# Shaping a nanobody against YafQ

The starting design is a nanobody modelled with all three of its binding loops (CDRs) against a mostly helical face of the mRNA interferase YafQ.

Target sequence: MLRAVTTNQFEKDIKLAKKRGKDLNRIFHLMKLLLNEETIPLKHRDHSLSGTYVNRRECHIEPDWLLIYKLGSEEIIFERTGTHSDLFK

Starting design: QVQLQESGGGLVQAGGSLRLSCTTSGFIYIFDVLSWFRQAPGEEREFVGAIFWAFGLTDYADSVEGRFTISRDNAKNTFYLQMNSLKTEDTAVYYCARGDYPDSSQSDEGAPDVWGQGTQVTVSS

Predicted starting complex, target first:
């Protein structure tokens, strides 16, 4: 199991998602899979990012609800979550 | 081994305020839920409120909503129950507890896996 780290911005992103009525259980379930290094279902379209988010990965909790994280050898850093508009302005 | 210790209990007059503290001595996991329960003599243990540690998300029993506030101090591995507008009905032994954020189930007596020893709060009229 990787050591999980969150950023201050990620915590703000989670609070915004809750305020918008999102089901936080869905993102927390996906985060537990990632933390435990379990197989990610294909529907989440987990993949590498480039540009601003180089060396990060992206999963889709829903079609327009994203999780951006950085994967290390012993830790995982959850950096951002939100819509495409939120994260790629 | 995780251990929890409450402090700050005591005697207070109705309408007054009291702040309880709970210090944890173990690693705090990202999905740890830290909670307060209370038990009056002859009653079952009752959920008071909880905080999802990593994100600061709180939830409260209807009977205390608006009067009680849970907060945390990450640097001290401590979380607090600020109790305002106290009523005689709030008299109980207050316990802090820790559990994992499982499914969407709400915290109850069976959900937390670690409990503190309890601190007495007495509200006099």
């Amino acid at each position: 199991m990787l050591r999980a780290v969150t950023t201050n911005q990620f915590e703000k992103d989670i609070k915004l998602a809750k305020k918008r009525g999102k089901d936080l259980n869905r993102i927390f379930h996906l985060m537990k899979l990632l933390l435990n290094e379990e197989t990610i279902p294909l529907k989440h379209r987990d993949h590498s990012l480039s540009g601003t988010y180089v060396n990060r990965r992206e999963c889709h909790i829903e079609p327009d609800w994203l999780l951006i994280y950085k994967l290390g050898s012993e830790e995982i850093i959850f950096e951002r979550t939100g819509t495409h508009s939120d994260l790629f302005k | 081994q995780v251990q929890l210790q409450e402090s700050g209990g005591g005697l207070v007059q109705a309408g007054g305020s009291l702040r309880l503290s709970c210090t944890t001595s173990g690693f705090i996991y990202i999905f740890d839920v830290l909670s307060w329960f209370r038990q009056a003599p002859g009653e079952e243990r009752e959920f008071v409120g909880a905080i999802f540690w990593a994100f600061g998300l709180t939830d409260y029993a209807d009977s205390v909503e608006g009067r009680f506030t849970i907060s945390r101090d990450n640097a001290k591995n401590t979380f607090y129950l600020q109790m305002n507008s106290l009523k005689t009905e709030d008299t109980a032994v207050y316990y802090c507890a820790r559990g994992d954020y499982p499914d969407s189930s709400q915290s109850d007596e069976g959900a937390p896996d670690v409990w503190g020893q309890g601190t007495q709060v007495t509200v006099s009229s």

Every structure here is computed, and every judgement about binding comes from those models, with nothing measured. Numbering is sequential along each chain and follows no antibody scheme. Residues belong to the nanobody unless marked as the target's.

Four aromatic side chains gather around target F28: F31 in CDR1, F52 and F55 in CDR2, and Y101 in CDR3. I30 rests on target strand residues A4 and T6, while D100 and framework R72 form salt bridges with target K32 and E11, respectively. Each candidate is built from and compared with the current lead, the best design so far.

## 1. How does Y29R/Y101R fare?

It ranks far lower, so the starting design stays. Y29 only grazes the target, whereas Y101 hydrogen-bonds to target N25 and lies against target F28. With both arginines, no reliable pose emerges. Losing the ring at 101 may matter, but the swaps are not separated.

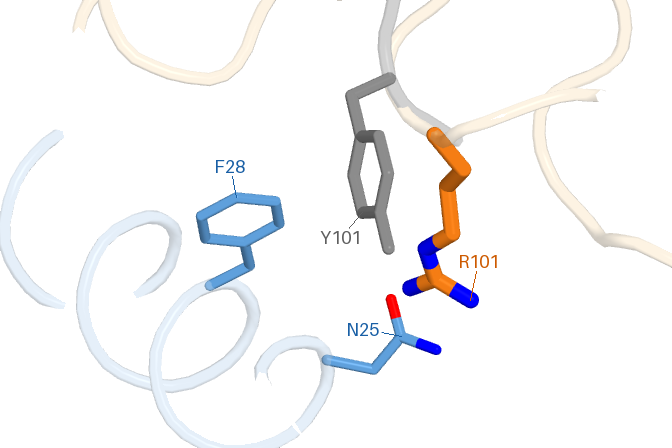
Y101R near target N25 and F28, with the old side chain gray, the new one orange and target residues blue. Only one of the repeated predictions is pictured each time, with dashes for its possible hydrogen bonds; only those that persist from model to model count as bonds in the text.

## 2. What does A54R/S104T do?

Predicted binding is improved, making this the current lead. In CDR2, A54 hardly reaches target E11, but the long, positive arginine forms a salt bridge with it. That pairing is the likelier contributor, since T104 in CDR3 makes no lasting contact.

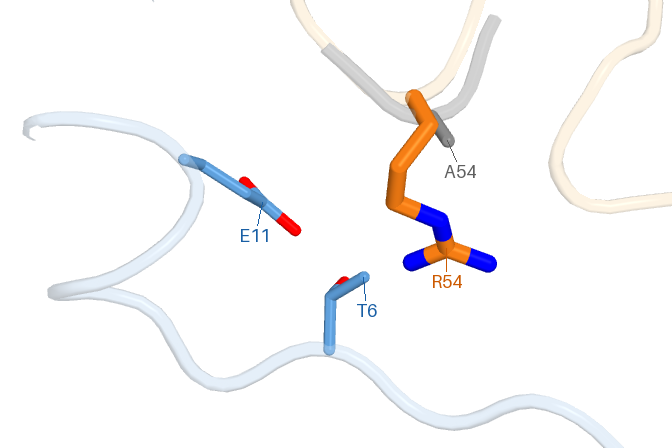
A54R beside target T6 and E11.

## 3. Where does F52I/L57V/P102Y rank?

It ranks higher, and all three swaps are kept. The smaller I52 and V57 preserve packing against target F28 and K18, respectively, while Y102 has no stable partner. Y101 gains contact with target L24 but loses its backbone hydrogen bond to target K32, suggesting that the loops settle differently.

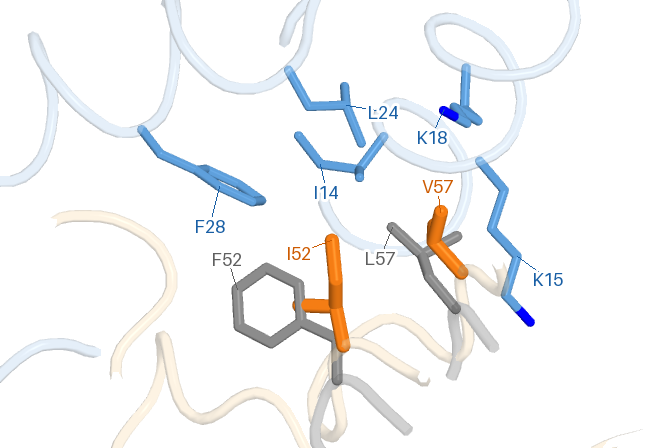
L57V and F52I among target I14, K15, K18, L24 and F28.

## 4. What comes of I28T/Q106I/G110N/P112Y?

This candidate outperforms the current lead in silico and replaces it. None of these CDR1 and CDR3 positions holds a target contact before or after. Elsewhere, I30 gains packing with target T6 and F78, but the contacts offer no direct explanation.

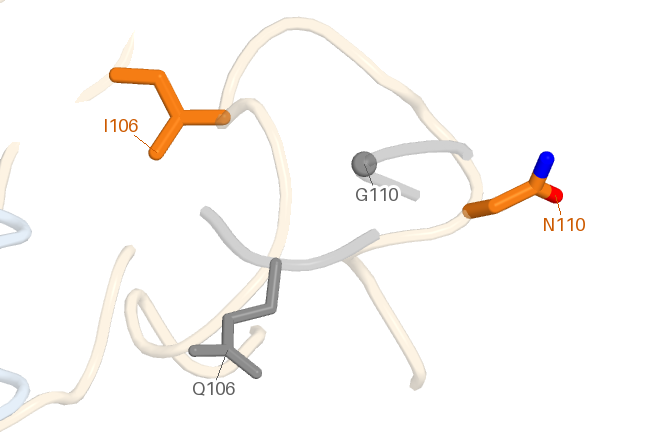
Q106I and G110N, with the old binder overlaid on the new pose and no target residue close enough to draw.

## 5. How does I30M/R54Q/D59Y/Y102W compare?

It ranks far lower and is dropped. In the current lead, R54 hydrogen-bonds to target T6 and D59 pairs with target K18; neither replacement keeps a contact. M30 loses target F78, and although W102 adds target M31, the salt bridge from D100 to target K32 disappears. The lost polar links plausibly outweigh the new packing.

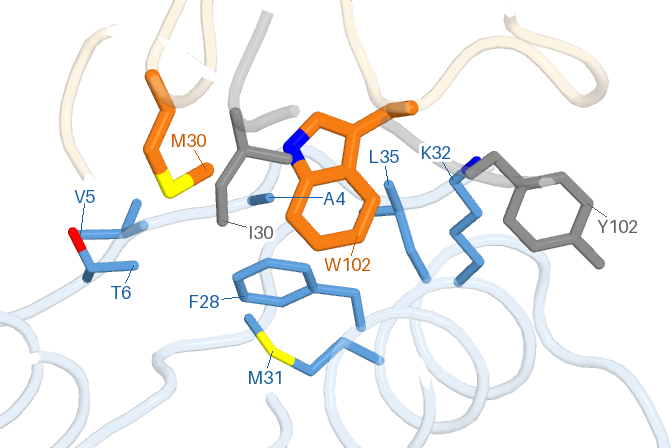
I30M and Y102W near target A4, T6, M31 and K32.

## 6. What happens with Y29S/W53R/V57T/Y101D?

Predicted binding is sharply reduced, and the current lead stands. Y29 and W53 have little or no contact to lose, but V57 lies against target K18 and L24, and Y101 against target L24, N25 and F28. Making both more polar may weaken that patch, though there is no dependable pose to inspect.

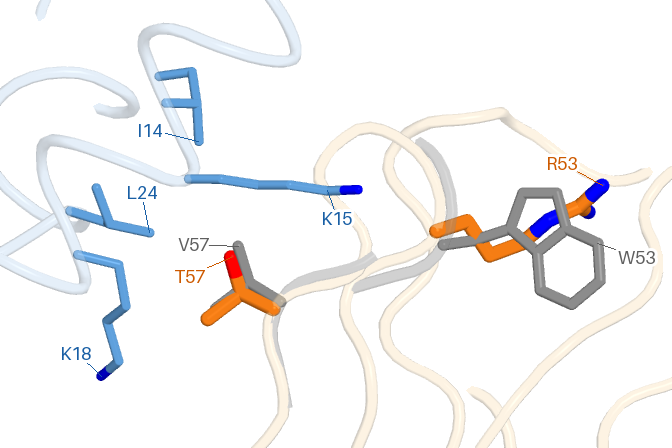
V57T and W53R overlaid on the earlier pose, near target I14, K15, K18 and L24.

## 7. Where does F31Y/I52L/D59I/Y101K land?

It lands far below the current lead. The swaps add a hydroxyl to F31, which nestles among target F28, M31, K32 and L35, and reshape I52. They also remove the charge facing target K18 and the ring at 101. The complex becomes uncertain, and no single cause can be assigned.

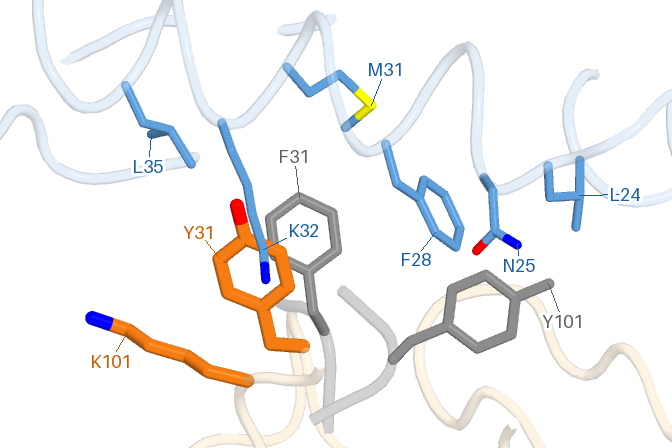
F31Y and Y101K overlaid on the earlier pose, near target N25, F28, M31 and L35.

## 8. What is the effect of V57T/Y101D/N110S/A111E?

It underperforms badly in silico and is set aside. Positions 110 and 111 have no regular target partners, and the variant finds no convincing placement. Sharing V57T/Y101D with candidate 6 casts suspicion on that pair without isolating either swap.

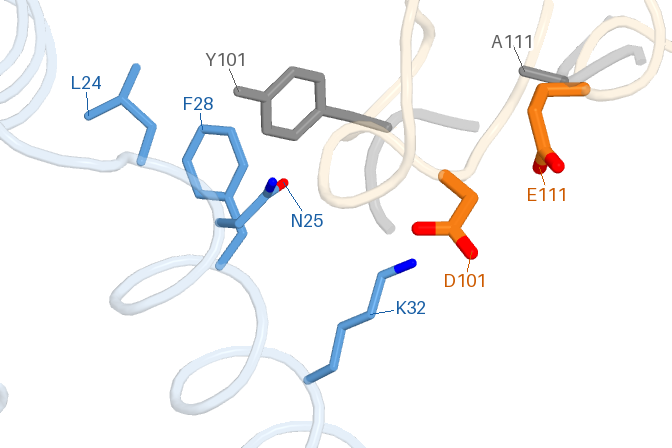
Y101D and A111E overlaid on the earlier pose, near target L24, N25, F28 and K32.

## 9. How does G56E/V57D/D59W/Y101S perform?

It ranks much lower, leaving the current lead in place. New acids near target K15 and K18 might seem complementary, yet the model cannot settle on a pose. Giving up a flexible glycine, valine's packing, the D59 salt bridge and the Y101 ring may together cost too much.

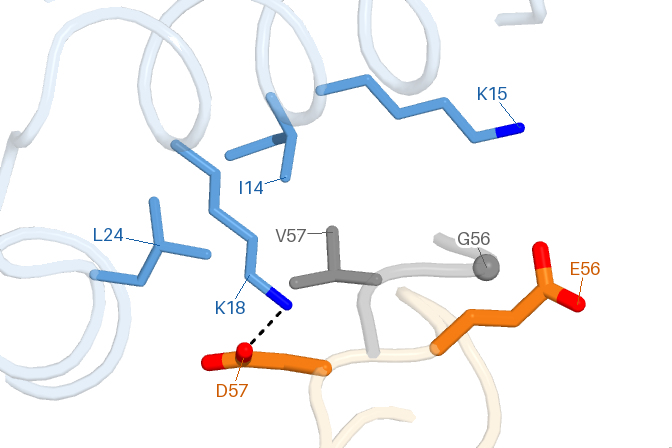
V57D and G56E beside target I14, K15, K18 and L24.

## 10. What follows from G99K/D100P/Y101D/T104S?

Predicted binding is improved, and this becomes the current lead. CDR3 redistributes its jobs: D101 takes over the salt bridge to target K32 from position 100, while Y102 assumes the packing against target N25 and F28. K99 and P100 hold no contacts, and S104 only brushes target N25.

Y101D also appears in candidates 6 and 8, so its effect seems to depend on context. Here V57 is intact, and proline may help reshape the loop.

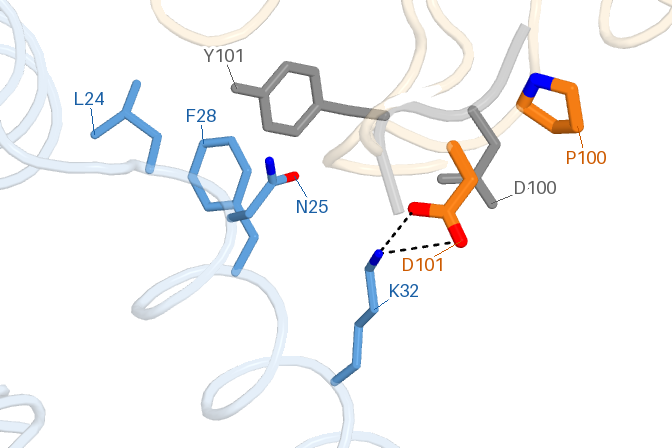
Y101D and D100P near target L24, N25, F28 and K32.

## 11. How does F31N/F55L/D101Y/S104R rank?

It ranks far lower and is discarded. F31 covers target F28, M31 and K32, while F55 spans target T6, F10, E11, I14 and F28. Removing both rings and the acid at 101 probably strips away too much of the interface, and no trustworthy pose remains.

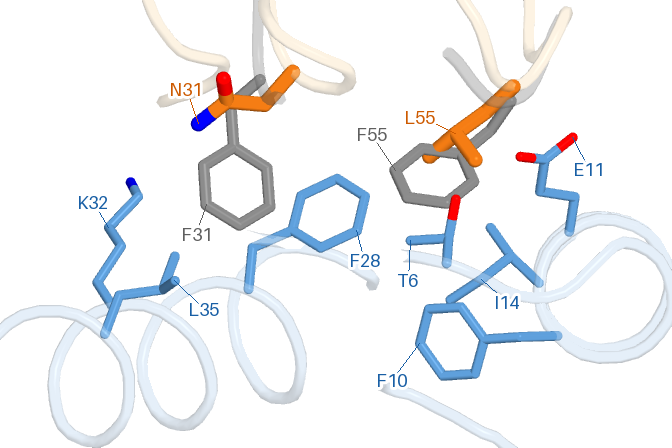
F55L and F31N overlaid on the earlier pose, near target F10, I14, F28 and K32.

## 12. What does F31E/S104L change?

Predicted binding is greatly reduced, so neither swap is kept. The binder's placement becomes unreliable. Since S104 is marginal to the interface, the likelier cause is putting a charge where F31 meets the nonpolar target F28 and M31, even with target K32 nearby.

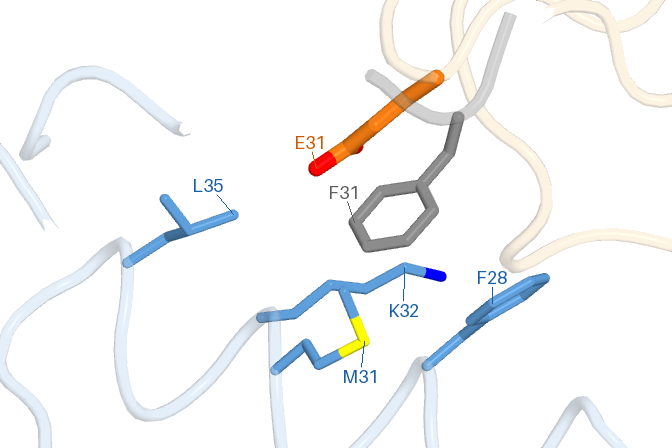
F31E overlaid on the earlier pose, among target F28, M31, K32 and L35.

## 13. How does I52N/V57I turn out?

It falls far short of the current lead in silico. Polar N52 only skims target F28, where isoleucine sits against the ring. I57 retains target K18 and L24 but loses target K15. Weaker hydrophobic packing at 52 is a plausible cause, though V57I may contribute.

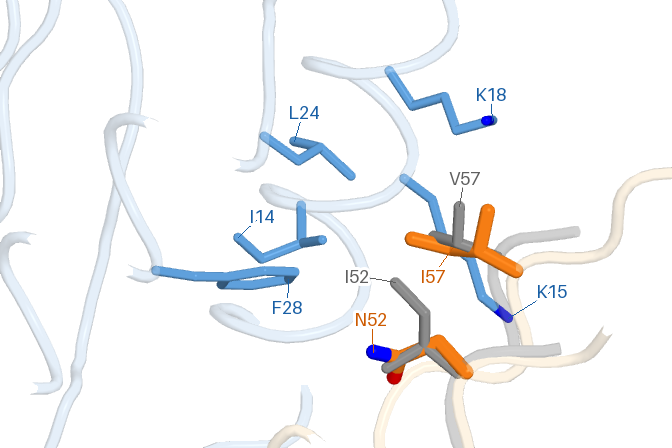
V57I and I52N near target K15, K18, L24 and F28.

## 14. Where does Y29D/R54L/Y102F/D103H stand?

It ranks much lower and goes no further. Leucine cannot reproduce R54's hydrogen bond to target T6, and F102 lacks the hydroxyl of the tyrosine lying against target N25 and F28. Y29 and D103 make only glancing contacts. Without a credible pose, the cause stays open.

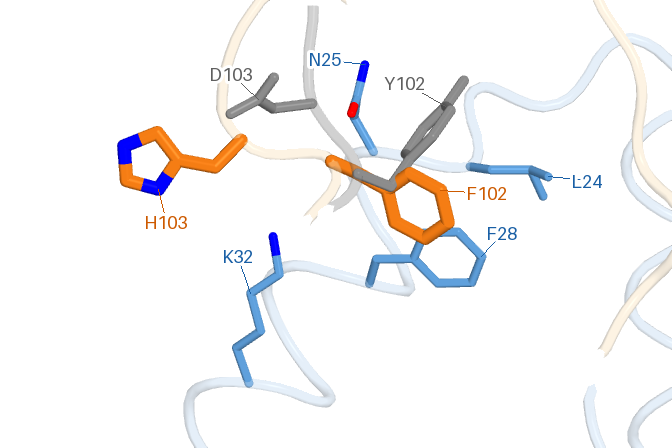
Y102F and D103H overlaid on the earlier pose, near target L24, N25, F28 and K32.

## 15. What results from R54Q/V57W/T58D/D59W?

Predicted binding is heavily reduced, and the current lead holds. CDR2 gives up the arginine bonded to target T6 and the acid paired with target K18. Tryptophan at 57 may also crowd the space valine fills, although the modelled complex is too uncertain to show this.

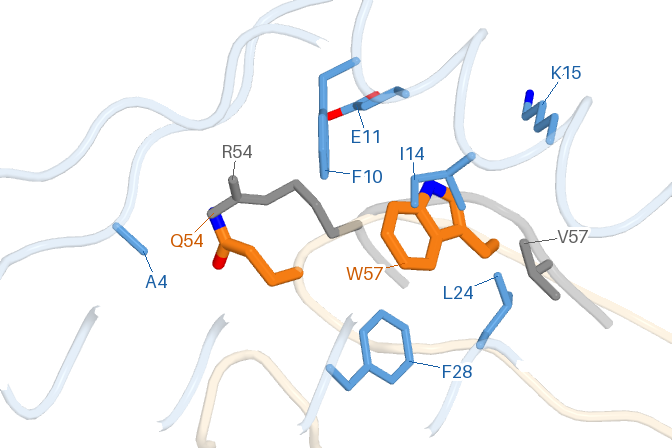
V57W and R54Q near target E11, I14, K15 and L24.

## 16. How does Y29S fare?

It ranks higher and becomes the current lead. Y29 in CDR1 scarcely meets target K32, and serine makes no lasting contact, so the contacts do not explain the gain. Tested alone, this swap shows a benefit that is not apparent in candidate 6.

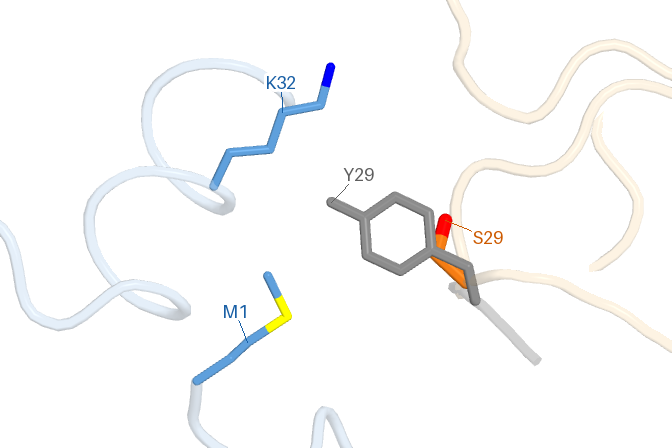
Y29S near target M1 and K32.

## 17. What does I52G/V57I/Y102E do?

It underperforms by a wide margin in silico and is not adopted. Glycine removes a side chain touching target F28, while glutamate replaces the ring covering target L24, N25 and F28. No reliable pose results, plausibly because this patch loses two partners at once.

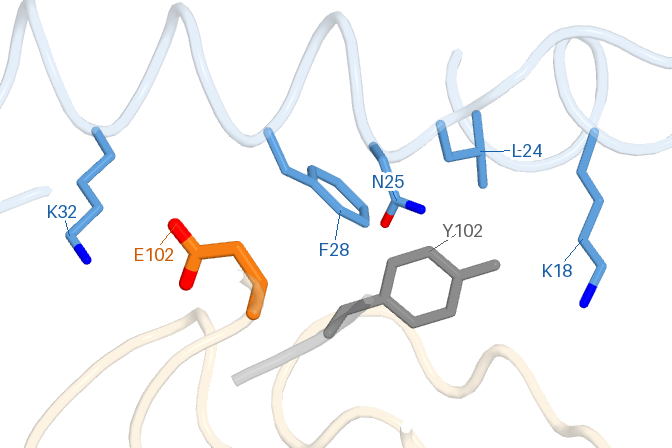
Y102E near target K18, L24, N25, F28 and K32.

## The resulting design

Candidate 16 is the overall best and ranks far above the start, with a confidently predicted interface. It carries I28T/Y29S/F52I/A54R/L57V/G99K/D100P/Y101D/P102Y/Q106I/G110N/P112Y.

Final sequence: QVQLQESGGGLVQAGGSLRLSCTTSGFTSIFDVLSWFRQAPGEEREFVGAIIWRFGVTDYADSVEGRFTISRDNAKNTFYLQMNSLKTEDTAVYYCARKPDYDSSISDENAYDVWGQGTQVTVSS

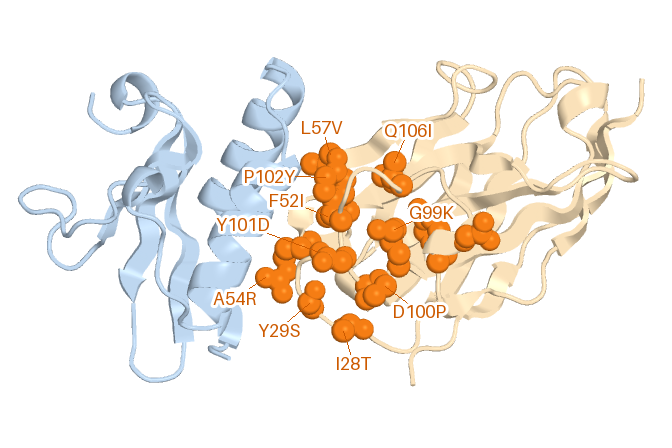
The final complex, with the target pale blue, the binder pale orange and side chains that differ from the start as orange spheres.

## What YafQ wants from a binder

The predictions favor a hydrophobic cluster around target F28: phenylalanines at 31 and 55, isoleucine at 52, and a CDR3 tyrosine, which can serve from 101 or 102 depending on the loop. A compact valine at 57 extends the packing toward target K15, K18 and L24.

Around that cluster, they favor polar partners: R54 for target T6 or E11, D59 for target K18, and an aspartate at 100 or 101 for target K32. Serine is preferred to tyrosine at 29.

The models argue against polar or charged residues at 31, 52 and 57, bulky replacements for D59, and removing the CDR3 ring without another taking over. Most of these lessons come from combined swaps, so they are firmer for groups of contacts than for any one residue.